Nanobody mutations against a FeoA family protein

A phenylalanine on a helix, with leucines nearby, gives a distinctly hydrophobic patch to this site on a FeoA family protein from Crocinitomix. The site also spans strands and loops bearing prolines and arginines. The structures here are models, and computation, not experiment, decides whether a mutation strengthens, weakens or maintains binding.

Target sequence: MEIKLSDFKKGMKGKIIDVLENPVSTKLAEFGILPGVAFSILNRAPFKGPIFIQIDNNRIALRFKEAAFIVVE

Starting nanobody: QVQLQESGGGLVQPGGSLRLSCAASGFTVSTYVMGWFRQAPGKEREFVAASFSSYGFTNYADSVKGRFTISTDNAKNTVYLQMNSLNSGDTAVYYCAAAPDGLVRLRPNSSDLYWGQGTQVTVSS

This is the structural model for those sequences.
Amino acid sequence: MEIKLSDFKKGMKGKIIDVLENPVSTKLAEFGILPGVAFSILNRAPFKGPIFIQIDNNRIALRFKEAAFIVVE
Amino acid sequence: QVQLQESGGGLVQPGGSLRLSCAASGFTVSTYVMGWFRQAPGKEREFVAASFSSYGFTNYADSVKGRFTISTDNAKNTVYLQMNSLNSGDTAVYYCAAAPDGLVRLRPNSSDLYWGQGTQVTVSS
């Protein structure tokens, strides 16, 4: 069973395993959302709201649906 | 047309307080991610604070956590940065930044963000 970035809770840290096919793949890659990259969850909104993450020096806001394309461990 | 105008900068003594304002036009602050960045002389612009007011959460740089508070006044379409317990390390030009809700990267000098022109804060020793 795959765990997605959208499944992680506030304060959790992880590593990106894969990015599934999606309409914003180029933008995710430009933001540094790539296999092998470490991340942390800075905050998230309830009810499938946005998720705020950190990768290196980048603070990135994602919609829930975008976070659901990102396989993590 | 998106516009951001900062105000409230000035000269302040160590330990003092100052409130910065960022008046927004061309969008509603509650539907955008609003942020504050700062740039000290000879240093790179750095993240200070961000607010997702429609979702009720904020984030702060570790160097300002507990001293600075980001807030919004939706009636005035304005975002504030309350700065308390100021020290010389807080001397910088402070920039308001904004991005539409969605997939956005909040990093210094990002072309994905709308930027104000900045307001100078000087903490005299």
């Amino acid at each position: 069973m795959e765990i997605k970035l959208s499944d992680f809770k506030k304060g959790m840290k992880g590593k990106i395993i894969d990015v599934l096919e999606n309409p914003v793949s180029t933008k995710l890659a430009e933001f540094g959302i790539l296999p092998g990259v470490a991340f942390s969850i800075l905050n998230r909104a309830p009810f499938k709201g946005p998720i705020f993450i950190q990768i290196d020096n980048n603070r990135i806001a994602l919609r829930f649906k975008e976070a659901a394309f990102i396989v993590v461990e | 047309q998106v516009q951001l105008q900062e105000s409230g900068g000035g000269l302040v003594q160590p330990g003092g307080s100052l409130r910065l304002s960022c008046a927004a036009s061309g969008f509603t602050v509650s539907t955008y991610v609003m942020g504050w960045f700062r740039q000290a002389p000879g240093k790179e612009r750095e993240f200070v604070a961000a607010s997702f007011s429609s979702y009720g959460f904020t984030n702060y740089a570790d160097s300002v956590k507990g001293r600075f508070t980001i807030s919004t006044d939706n009636a005035k379409n304005t975002v504030y940065l309350q700065m308390n317990s100021l020290n010389s390390g807080d001397t910088a030009v402070y920039y308001c930044a904004a991005a539409p809700d969605g997939l956005v990267r909040l990093r210094p000098n990002s072309s994905d963000l709308y930027w104000g022109q900045g307001t100078q804060v000087t903490v005299s020793s």

Numbering is sequential along each chain, not by an antibody scheme. Every mutation is in the nanobody, and each step is compared with the running best, initially the starting design.

1. What does Val104 to Ile do in CDR3? It is predicted to be tolerated, and the starting design stays. Either residue forms a backbone hydrogen bond with target Ala61, an interaction that should care little about an extra side-chain carbon.

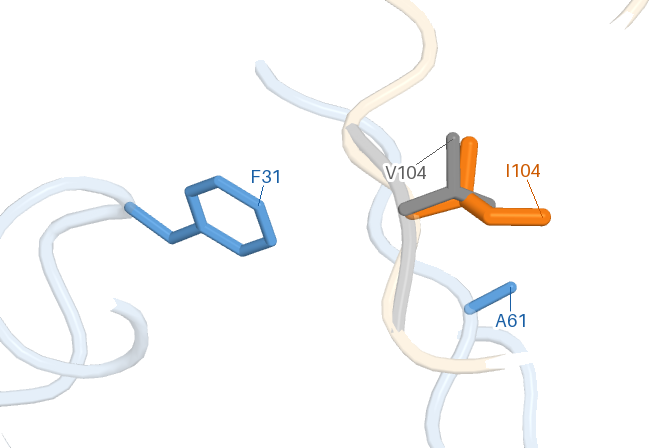
Val104 to Ile beside target Phe31 and Ala61, with the old side chain gray, the new one orange and target residues blue. In every panel, a dashed line is a polar contact in that particular model; the text counts only contacts that most of the models share.

2. How do Gly102 to Glu and Leu103 to Phe fare together in CDR3? The pair is predicted to be advantageous and joins the running best. Phe103 keeps leucine's contacts with target Val24, Lys27, Leu28, Phe31, Leu62 and Glu66, and adds a hydrogen bond from its backbone to Lys27. Glu102, like glycine, only grazes the target. The ring may fill this largely hydrophobic pocket better, but neither mutation is tested alone.

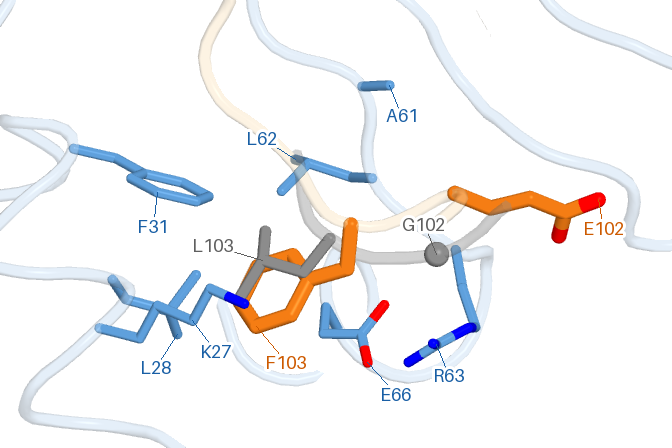
Gly102 to Glu and Leu103 to Phe near target Lys27, Leu28, Phe31, Leu62 and Arg63.

3. What follows from Phe52 to Glu in CDR2 with Leu106 to Met in CDR3? The prediction is that they are severely damaging. Nanobody Phe52 had rested on target Pro50, and Leu106 on target Phe52 and Arg59. The mutant yields no reliable bound model. A charge beside the nonpolar proline could be costly, though methionine may share the blame.

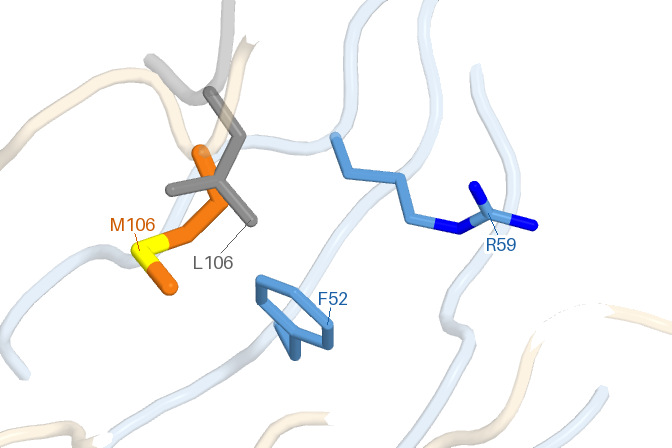
Leu106 to Met beside target Phe52 and Arg59.

4. What about Glu102 to Trp with Phe103 to Ile? This combination is predicted to be heavily damaging. It cannot be placed on the target with confidence, so its contacts are unknown. Tryptophan may crowd a position that had only brushed the target, or branched isoleucine may fit poorly where the ring sat.

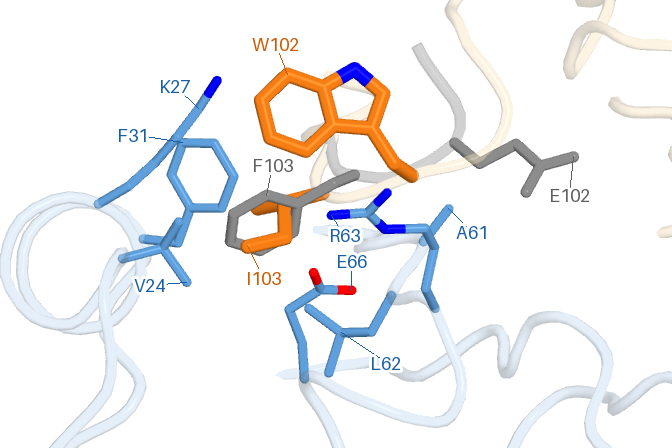
Glu102 to Trp and Phe103 to Ile near target Lys27, Phe31, Leu62 and Arg63.

5. How does Val104 to Ile fare now that its neighbors have changed? Again it is predicted to be tolerated, without being carried forward. The backbone bond to target Ala61 persists, while nanobody Phe52 slips away from target Pro50 at no evident cost.

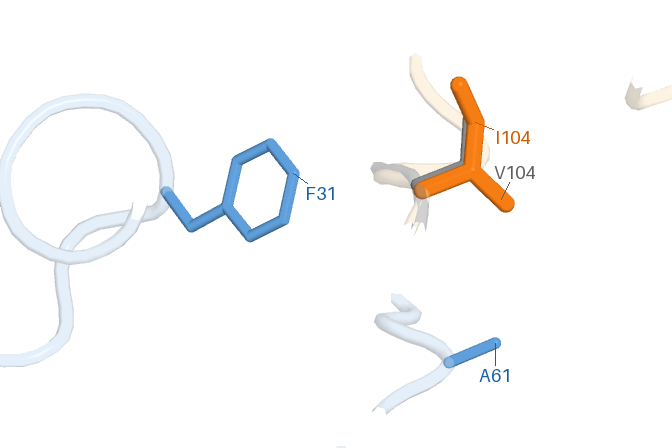
Val104 to Ile beside target Phe31 and Ala61.

6. What happens with Phe103 to Val alone? It is predicted to be severely damaging. No dependable complex emerges, whereas phenylalanine had reached from target Val24 and Phe31 across to Leu62. Valine is hydrophobic too, but probably too short to span that pocket.

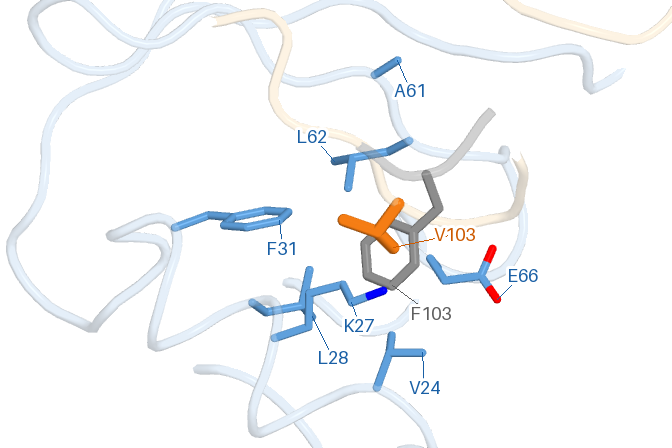
Phe103 to Val among target Val24, Leu28, Phe31 and Leu62.

7. What is the effect of Val33 to Ile in CDR1? This mutation is predicted to be advantageous and is kept. Both residues make only glancing contact with target Ala61, which does not explain the gain. Phe103 now also reaches target Arg63, while nanobody Phe52 leaves target Pro50, so the larger side chain may act by adjusting neighboring loops.

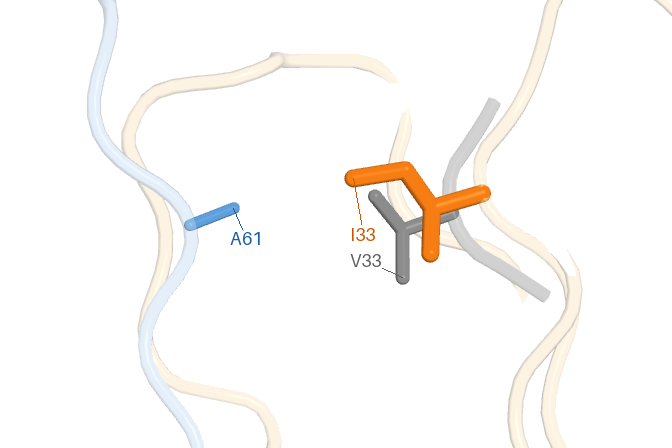
Val33 to Ile near target Ala61.

8. How does the design respond to Phe52 to Leu with Phe103 to His? Together they are predicted to be strongly damaging. Nanobody Phe52 had been touching target Phe52 and Ala61, and Phe103 occupied the pocket; now no trustworthy arrangement is found. Histidine's smaller, polar ring may suit the pocket poorly, but the loss of the CDR2 ring could also matter.

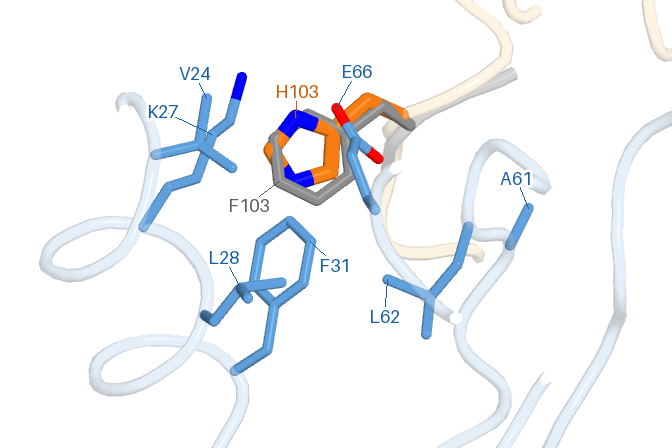
Phe103 to His among target Val24, Leu28, Phe31 and Leu62.

9. What does Glu102 to Gln change? It is predicted to be tolerated, and the running best stands. Glutamine retains the contact with target Pro50 and the backbone hydrogen bond with Leu62 that glutamate makes by this stage. The negative charge therefore seems dispensable.

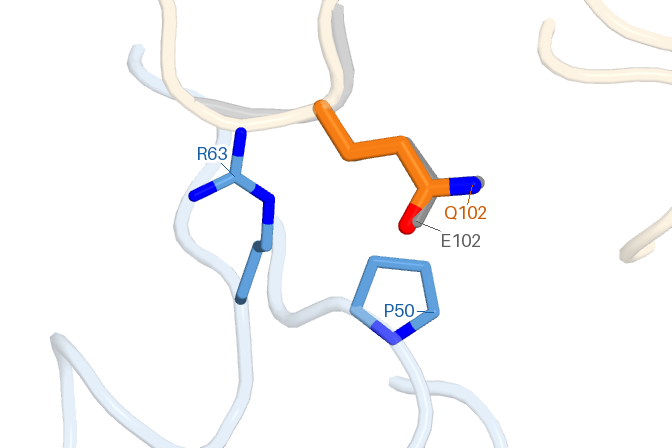
Glu102 to Gln near target Pro50 and Arg63.

10. What comes of Phe57 to Tyr in CDR2? The mutation is predicted to be damaging. Tyrosine stays against target Asn43 and Arg44 but trades target Phe52 for Ala45, and nanobody Asp101 loses its salt bridge to target Arg63. The added hydroxyl may make the ring awkward to accommodate, though these contacts do not settle the cause.

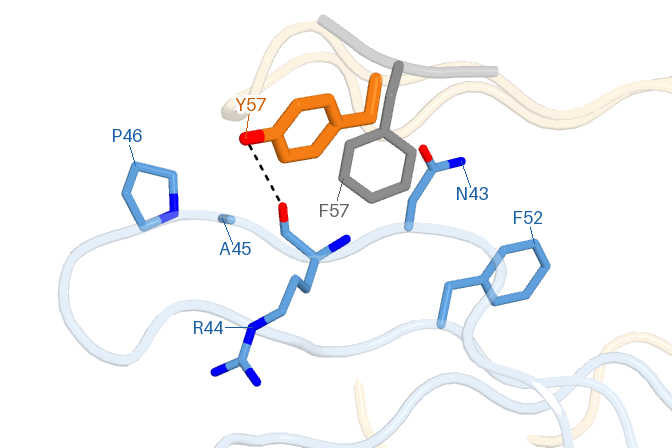
Phe57 to Tyr beside target Asn43, Arg44, Ala45 and Phe52.

11. How do Asn59 to Gln in CDR2 and Phe103 to Met combine? They are predicted to be severely damaging. Glutamine still touches target Phe52 but lacks asparagine's hydrogen bond to target Arg59. Methionine stays in the pocket, yet loses the target Arg63 contact and the Lys27 hydrogen bond, and Glu102 lets go of target Pro50 and Leu62. Either mutation could be responsible.

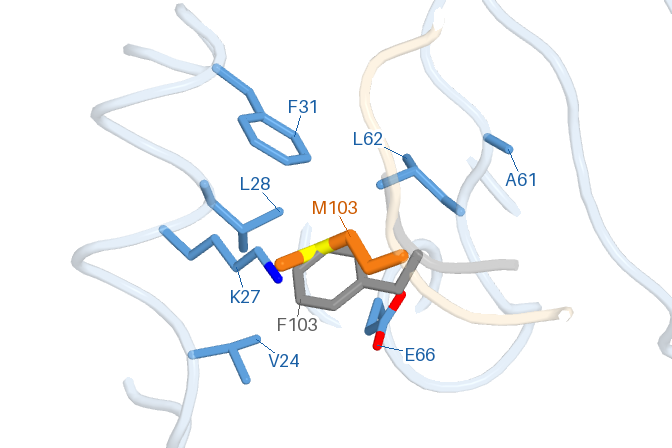
Phe103 to Met among target Lys27, Leu28, Phe31 and Leu62.

12. Where does Phe57 to Asn lead? It is predicted to be tolerated, so phenylalanine remains. Asparagine gives up the ring's packing, instead touching target Ala45 and hydrogen bonding to the Arg44 backbone. Nanobody Phe52 picks up target Asn43, Arg44 and Pro50, perhaps compensating. An aromatic residue appears optional at position 57.

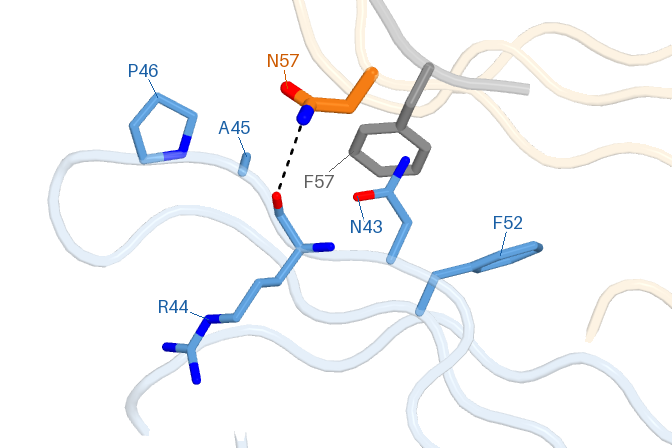
Phe57 to Asn beside target Asn43, Arg44, Ala45 and Phe52.

13. What results from Glu102 to Gln with Leu106 to Val? This pair is predicted to be damaging. Both positions keep their backbone hydrogen bonds, but Gln102 loses target Pro50, Phe103 loses target Arg63, and nanobody Arg105 withdraws from target Asn58 and Ile60. Since glutamine alone was tolerated, valine is the likelier cause.

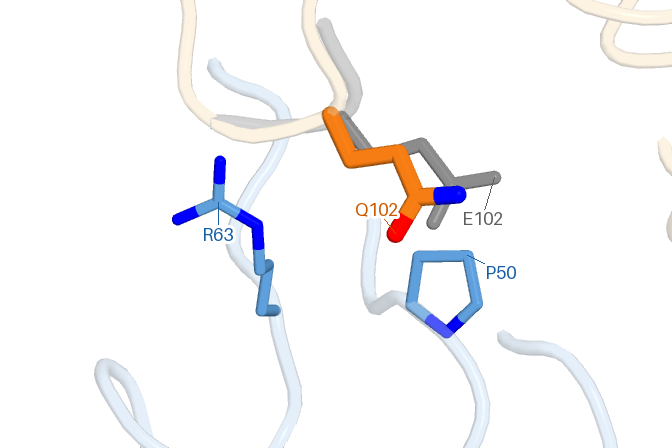
Glu102 to Gln near target Pro50 and Arg63.

14. And Leu106 to Val by itself? It is predicted to be severely damaging. Valine still touches target Phe52 and bonds to the Arg59 backbone, but Arg105 again loses target Asn58 and Ile60. Branching close to the backbone may distort this stretch of CDR3. The contacts do not explain why the penalty exceeds that in step 13.

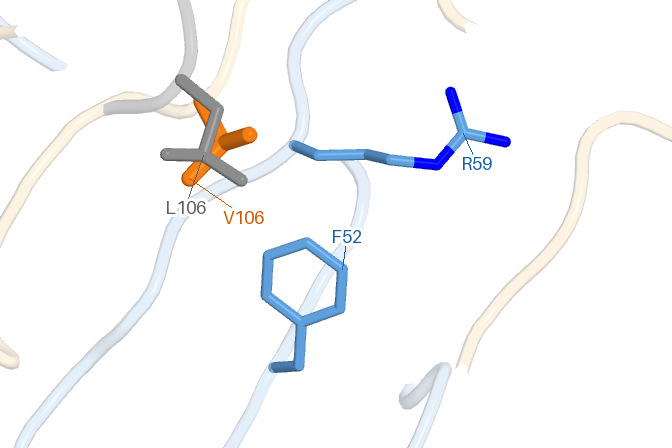
Leu106 to Val beside target Phe52 and Arg59.

15. What does Asn59 to Ala do? The prediction is that it is damaging. Alanine keeps contact with target Phe52 but cannot form the side-chain hydrogen bond to target Arg59. Glutamine also lacked that bond, suggesting that asparagine's length and polarity both suit this spot.

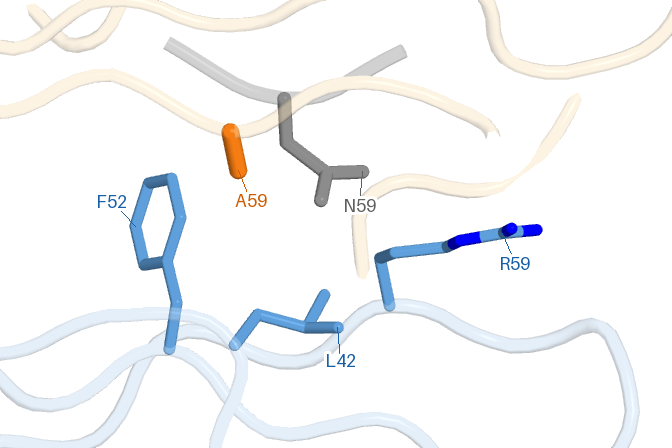
Asn59 to Ala near target Leu42, Phe52 and Arg59.

16. How do Val29 to Ser in CDR1 and Phe57 to Leu fare? They are predicted to be advantageous, and both are kept. Neither residue at position 29 touches the target consistently. Leu57 retains target Asn43 and Arg44, exchanging target Phe52 for Ala45 and Pro50, which nanobody Phe52 and Ser54 now also reach. The Asp101 salt bridge and Glu102 backbone bond disappear. Leucine may let CDR2 settle more snugly, but serine could contribute indirectly.

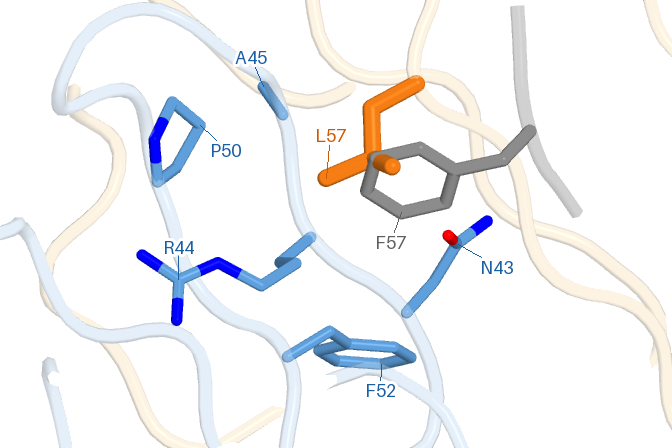
Phe57 to Leu beside target Asn43, Arg44, Ala45, Pro50 and Phe52.

The best design overall combines Val29 to Ser, Val33 to Ile, Phe57 to Leu, Gly102 to Glu and Leu103 to Phe. It is predicted to bind far better than the start, with a confidently modelled interface.

Final nanobody: QVQLQESGGGLVQPGGSLRLSCAASGFTSSTYIMGWFRQAPGKEREFVAASFSSYGLTNYADSVKGRFTISTDNAKNTVYLQMNSLNSGDTAVYYCAAAPDEFVRLRPNSSDLYWGQGTQVTVSS

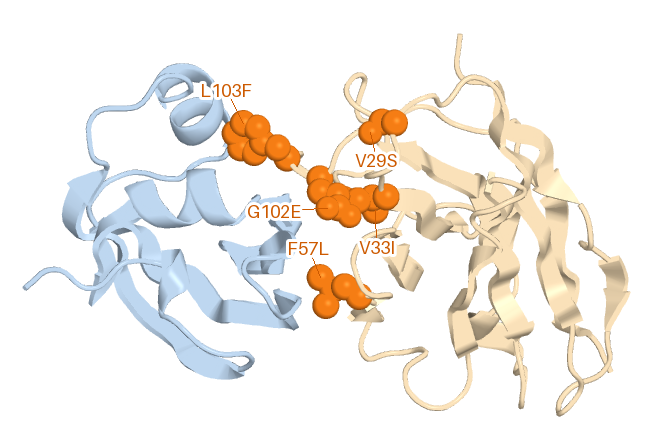
The whole final complex, with the target pale blue, the nanobody pale orange and side chains that differ from the start as orange spheres.

For this target, the predictions favor a large hydrophobic side chain at nanobody position 103, with phenylalanine filling the pocket around target Leu28, Phe31 and Leu62. Positions 104 and 106 form backbone bonds with target Ala61 and Arg59, while Arg105 lies against target Phe31 and bonds to the Glu30 backbone. Position 104 accepts valine or isoleucine, 106 prefers leucine, and 102 needs no charge.

Outside CDR3, the predictions favor isoleucine at 33 and asparagine at 59, although the latter's hydrogen bond is absent from the final model. Position 57, facing target Asn43 to Ala45, takes phenylalanine, asparagine or leucine, with leucine in the best design. Avoid valine at 103 or 106, tyrosine at 57 and alanine at 59. Other replacements for nanobody Phe103 or Phe52 also warrant caution, though they lost ground only alongside a second mutation.